# Design review: a nanobody against ribonuclease VapC

The starting design was a 115-residue nanobody modelled against the bacterial ribonuclease VapC. Nothing was measured in a binding experiment; all structures and outcomes here came from computational prediction.

Target sequence: MILVDSRGWIEYLAGRPKAGRFASYIEGREPLLVCAIEIYEVYKVIRRDISEERAVEAVSALRRATIAPVDEPLALEAADLSLTHGLAMADSLVYATARRFRAKLVTGDADFEGLAAPSSSADPRRTPHGGQSKRGALYG

Starting nanobody, numbered sequentially rather than by an antibody scheme: EVQLVESGGGLVQAGESLRLSCAASGSIAGAQKAGWYRQPPGKQREGVAAIYLLGNIQYAESVKGRFAISKANAKNTVYLQMNSLRPEDTAVYYCKVAKDFRAYWGQGTQVTVSS

Modelled complex:
């Protein structure tokens, strides 16, 4: 199962320069997973930068994937991961979703790419304070 | 499932034009990507032109300004207008549509440009 982050979806759907990078995953045989926060981000960015009509089209395309909701247990897990790994709120929700579904996370953000579950070769030392939090953070 | 059939290929002389058509068996409205690829003799398949869901169009540098891609959703057809053809444009041209997160390919049409 593949989870493409919001930037990857925007790159692909808008045909931006990195679209080809994400195409091999999106057009592949693996099932696609989308976190509900990505729908928010994709809609907002396309509506701001292009138009509401294009934003509706982009969200309609995303409905072909499996949509994972943001429920209370996921929100709490994401908050813990945010604190441990120094992730912004949306990134932590996407990462928590990838972990819960054991999905491969595909992203253009180098800081984020290494944290995919269950294939996490992620470096837990991405926290800005250099603290050791690897065990507690990944499974909180 | 979408089936794609290319047409419009053939033998032409350098400087002439051809228009390729790619007829789809189902709706291509809402397709994430529609485009053309080519495989020159003895070379790997390469991208030529693509239209993305949100309307942006990409061209290979070698065809920019000479080729034009378009899509007629009402006819379920993708076109490639090829102007100022050169011998190096000789290839098998393939239509590709990405819809419902699946890639569909045509069987290809031969374009041969003689000097």
């Amino acid at each position: 199962m593949i989870l493409v982050d919001s930037r990857g979806w925007i790159e692909y759907l808008a045909g931006r320069p990195k679209a080809g990078r994400f195409a091999s995953y999106i057009e592949g045989r693996e099932p696609l997973l989308v976190c509900a926060i990505e729908i928010y981000e994709v809609y907002k960015v396309i509506r701001r930068d292009i138009s509401e009509e294009r934003a509706v089209e982009a969200v309609s395309a995303l409905r072909r994937a499996t949509i994972a909701p943001v429920d209370e247990p996921l929100a709490l897990e994401a908050a813990d991961l945010s604190l441990t790994h120094g992730l912004a709120m949306a990134d932590s929700l996407v990462y928590a979703t990838a972990r819960r579904f054991r999905a491969k996370l595909v992203t253009g953000d180098a800081d984020f790419e290494g944290l995919a579950a269950p294939s996490s070769s992620a470096d837990p030392r991405r926290t800005p304070h250099g603290g050791q939090s690897k065990r507690g953070a990944l499974y909180g | 499932e979408v089936q794609l059939v290319e047409s419009g290929g053939g033998l032409v002389q350098a400087g002439e034009s051809l228009r390729l058509s790619c007829a789809a068996s189902g709706s291509i409205a809402g397709a994430q990507k529609a485009g053309w690829y080519r495989q020159p003799p003895g070379k790997q398949r390469e991208g030529v032109a693509a239209i993305y869901l949100l309307g942006n169009i990409q061209y290979a540098e070698s065809v920019k300004g000479r080729f034009a891609i378009s899509k007629a959703n009402a006819k379920n057809t993708v076109y490639l207008q090829m102007n100022s053809l050169r011998p190096e444009d000789t290839a098998v041209y393939y239509c590709k549509v990405a819809k419902d997160f699946r890639a569909y390919w045509g069987q290809g049409t031969q374009v041969t440009v003689s000097s």

The nanobody's CDR2 lay along target residues L13 to R16, with binder L54 forming a backbone hydrogen bond to L13 and packing against L13, A14, I46 and R54. From CDR3, F101 sat in a largely hydrophobic pocket lined by target W9, I26, L32, A61, R64 and A65. Salt bridges joined binder K33 and K96 to target E27, and binder D100 to target R64.

Edits are in binder numbering. Each variant was compared with the parent sequence, meaning the best design up to that point.

## The CDR2 and CDR3 contact patches

L54H was predicted to diminish binding sharply. The variant had no reliable pose, so its contacts could not be read. The leucine had rested among the target's L13, A14 and I46, and a polar imidazole was probably a poor match for that nonpolar surface.

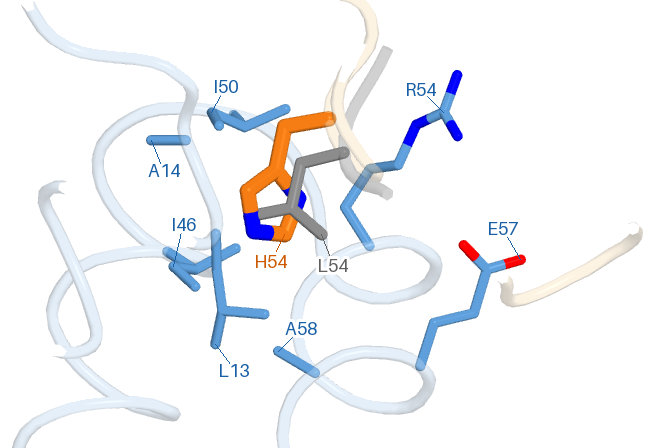
L54H beside target L13, A14, I46 and R54, with the old side chain in gray, the new one in orange and target residues in blue. Each close-up shows one of several predicted models, with close polar atoms joined by dashes; the text follows the consensus of the predictions, so the two can differ.

A98S came out ahead in the prediction and entered the parent sequence. Alanine had only packed against target E27, whereas serine hydrogen-bonded to it, a plausible source of the gain. The pose also shifted, bringing binder L53 and L54 against target I46 and I50, respectively, and breaking the salt bridge from binder K33 to E27.

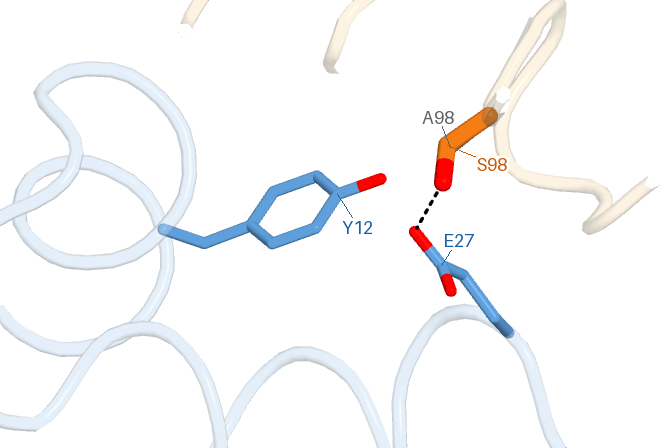
A98S near target Y12 and E27, with the old binder laid onto the new pose.

F101L was predicted to improve binding and was carried forward. In the shifted pose, the phenylalanine had touched target W9, Y12, I26, A58, A61 and L62, while leucine packed against W9, L32, A61 and R64. Elsewhere, binder L53 gained a backbone hydrogen bond to target L13, and binder Q32 met L13 and A61. The smaller side chain may have let the other loops seat better.

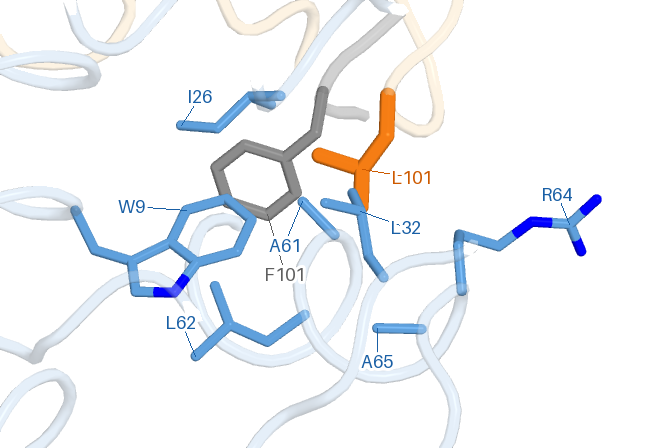
F101L among target W9, I26, L32, A61 and R64.

L53A+L101V was predicted to be severely damaging. No trustworthy pose emerged. Binder L53 had packed against target L13, R54, E57 and A58, and L101 had occupied the W9 pocket. Shortening both probably removed too much nonpolar contact, though neither edit could be blamed individually.

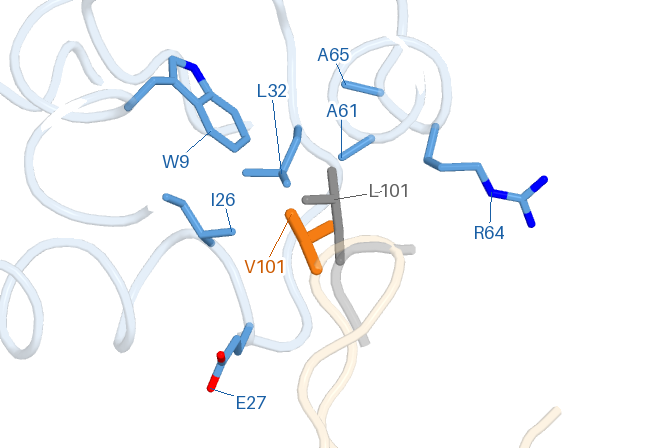
L101V near target W9, I26, L32 and A61, with the variant laid onto the parent's pose.

## Around the target's Y12 to P17 stretch

Q58R was predicted to boost binding and joined the parent sequence. Glutamine had hydrogen-bonded to the backbone of target G15, whereas arginine only grazed G15, R16 and P17. These contacts did not explain the gain.

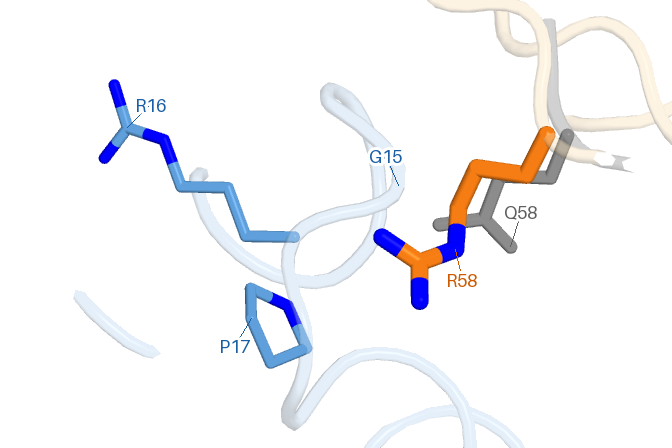
Q58R next to target G15, R16 and P17.

G30K+N56I came out far behind in the prediction. Lysine packed against target E57, which glycine had hardly reached. Binder N56 had hydrogen-bonded to the backbone of target A14 and G15, but isoleucine could only pack against A14, and the L53 backbone bond to target L13 also disappeared. Losing these bonds may have been costly, as may replacing a flexible glycine in CDR1.

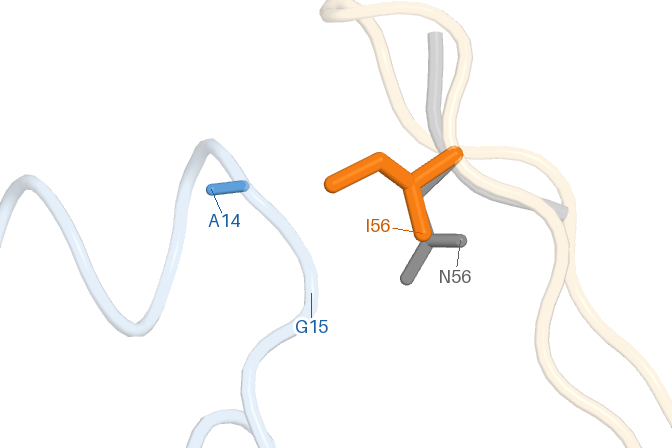
N56I beside target A14 and G15.

L54F was predicted to impair binding. Phenylalanine kept the packing against target L13, A14 and I46 and added I50 and R54, but lost the backbone hydrogen bond to L13 as the pose shifted. Together with the histidine result, this suggested that the site accommodated leucine more readily than a flat ring.

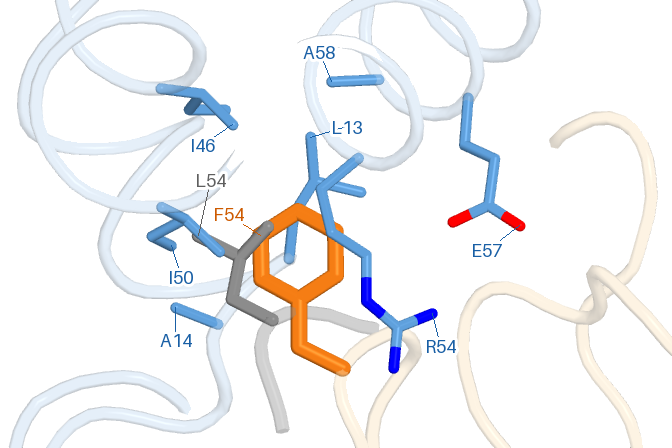
L54F among target L13, A14, I46, I50 and R54.

Q32L was predicted to be neutral and was not kept. Both side chains packed against target Y12, L13 and A61, which suggested that this contact did not depend on the amide group.

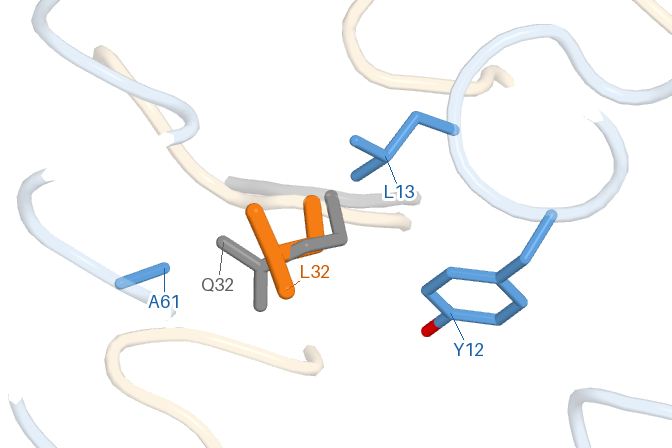
Q32L against target Y12, L13 and A61.

## The W9 pocket, E27 and the CDR2 tip

L54I+L101D was predicted to be strongly deleterious. Isoleucine preserved the backbone bond to target L13 and also reached I50 and R54, while aspartate lay among target W9, I26, L32, A61 and R64. The pose moved, and binder N56 lost its bond to target G15. A charge in the largely nonpolar pocket was a likely penalty, but the β-branched isoleucine may have contributed too.

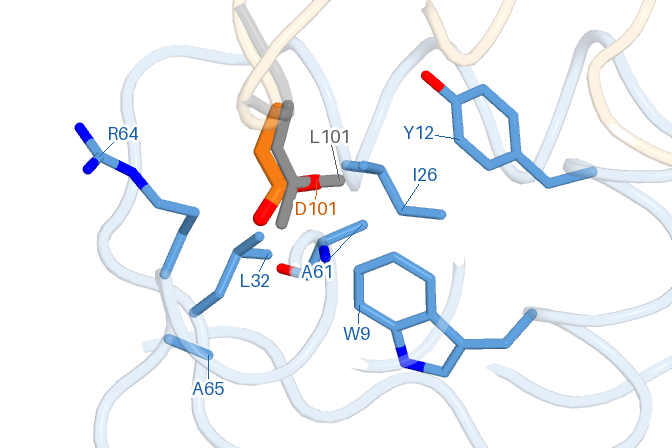
L101D among target W9, I26, L32, A61 and R64.

A103R was predicted to diminish binding. Like alanine, arginine packed against target E27, and it added a hydrogen bond to that residue's backbone without forming a salt bridge. Binder L101 lost contact with target I26, but so it had in the neutral Q32L variant, leaving the decline without a clear explanation.

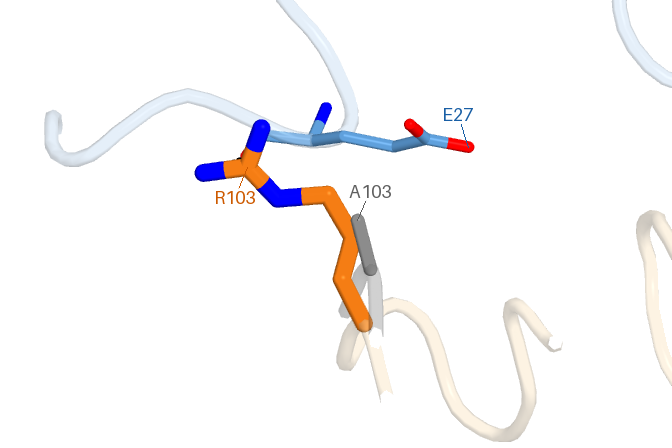
A103R beside target E27.

L53M+A103S came out level in the prediction, so the parent sequence stayed. Methionine retained the backbone bond to target L13 and the packing on E57 and A58, trading contact with R54 for L13. Serine only brushed target E27, where alanine had packed. Binder S98 lost its hydrogen bond to E27 while K33 regained its salt bridge, changes that may have offset each other.

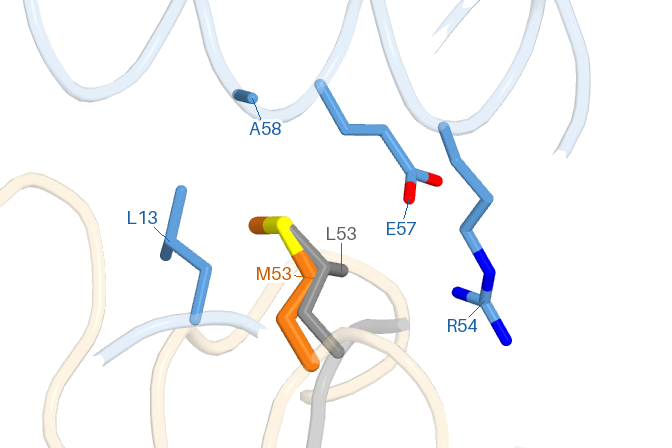
L53M among target L13, R54, E57 and A58.

L53M+L101N was predicted to be tolerated, with no gain, and was not adopted. In a shifted pose, methionine again held the L13 backbone bond and added one to target R54. Asparagine packed against target W9, I26 and L32 and hydrogen-bonded to the backbone of A61. At least alongside M53, the pocket seemed to accept an uncharged polar group that found a partner.

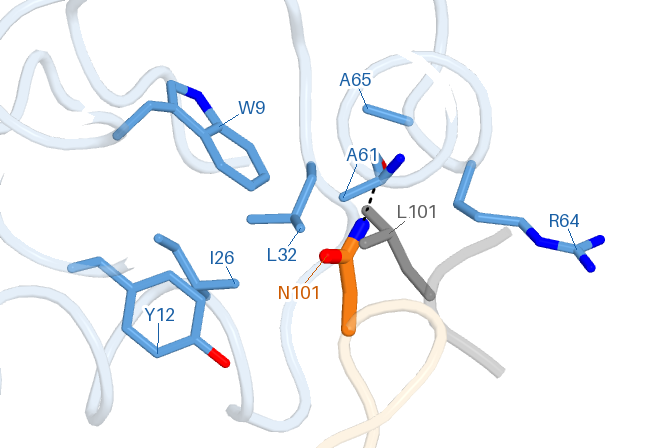
L101N among target W9, I26, L32 and A61.

D100N+L101F was predicted to impair binding heavily. Position 100 moved from target R64 to A61, and phenylalanine returned to its earlier contacts, including target Y12, A58 and L62. The pose shifted, undoing the L53 backbone bond and the Q32 contacts that had arrived with F101L. This fitted a preference for leucine over phenylalanine, although D100N may have added to the loss.

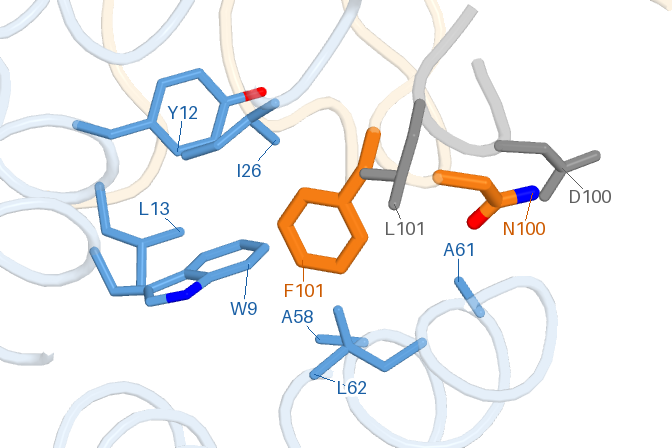
L101F and D100N, with target W9, Y12, I26, A58, A61 and L62.

## The target's C-terminal segment and R64

K33A+K96M was predicted to be advantageous and became the parent sequence. K33 had lacked a steady contact, and K96 had formed a salt bridge with target E27. Methionine instead packed against target R135, which A33 touched lightly. Binder Y37 also met R135, and binder Y52 met target Y139. Removing two positive charges may have made this face more welcoming to the arginine, though the edits were not tested separately.

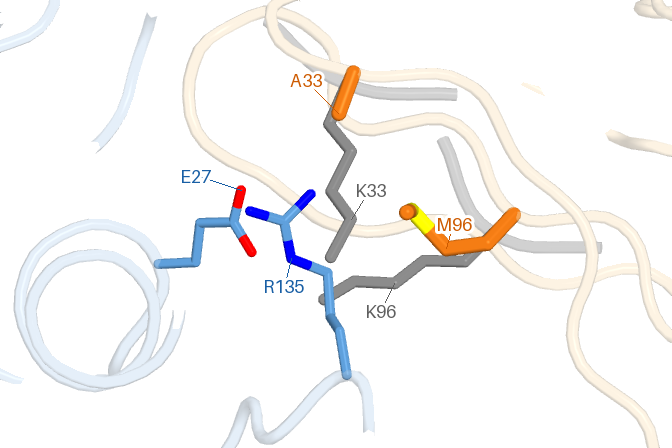
K96M and K33A near target E27 and R135.

D100Y left predicted binding essentially unchanged and was not retained. Tyrosine packed against target R64 as aspartate had, suggesting that a negative charge was not needed there.

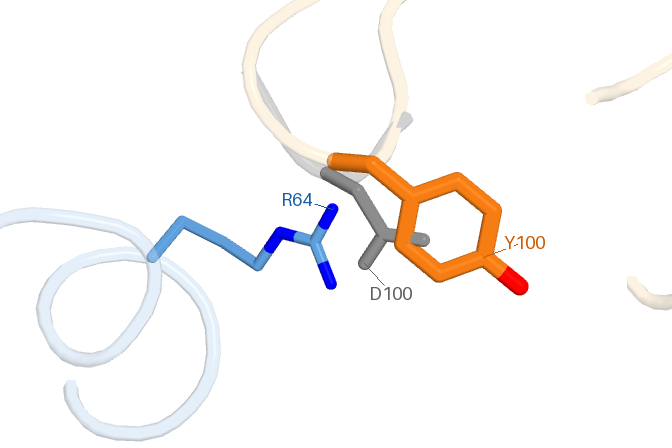
D100Y beside target R64.

## What this target wants from a binder

The best design carried K33A+Q58R+K96M+A98S+F101L. It came out far ahead of the start in the prediction, with a confidently modelled interface.

Final sequence: EVQLVESGGGLVQAGESLRLSCAASGSIAGAQAAGWYRQPPGKQREGVAAIYLLGNIRYAESVKGRFAISKANAKNTVYLQMNSLRPEDTAVYYCMVSKDLRAYWGQGTQVTVSS

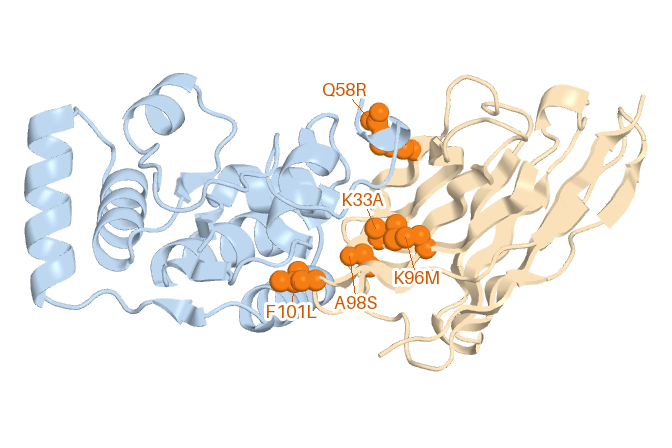
The final complex, with the target in pale blue, the binder in pale orange and the side chains that differ from the start as orange spheres.

The predictions favored a CDR2 whose residues 53 and 54 made backbone hydrogen bonds with target L13. Leucine suited binder position 54, against target L13, A14 and I46, while position 53 took leucine or methionine. In CDR3, they favored leucine over phenylalanine at 101 in the W9 pocket, with asparagine tolerated alongside M53, and a serine at 98 within reach of target E27.

Alanine at binder position 33 together with methionine at 96 was preferred to the lysine pair, facing target R135. Arginine was favored over glutamine at 58 for reasons that remained unclear, and positions 32 and 100 each accepted a quite different side chain.

The predictions argued against histidine or phenylalanine at binder position 54 and arginine at 103. They also advised caution, on the evidence of paired edits only, about shortening 53 and 101 together, placing a negative charge at 101, or giving up G30 and N56.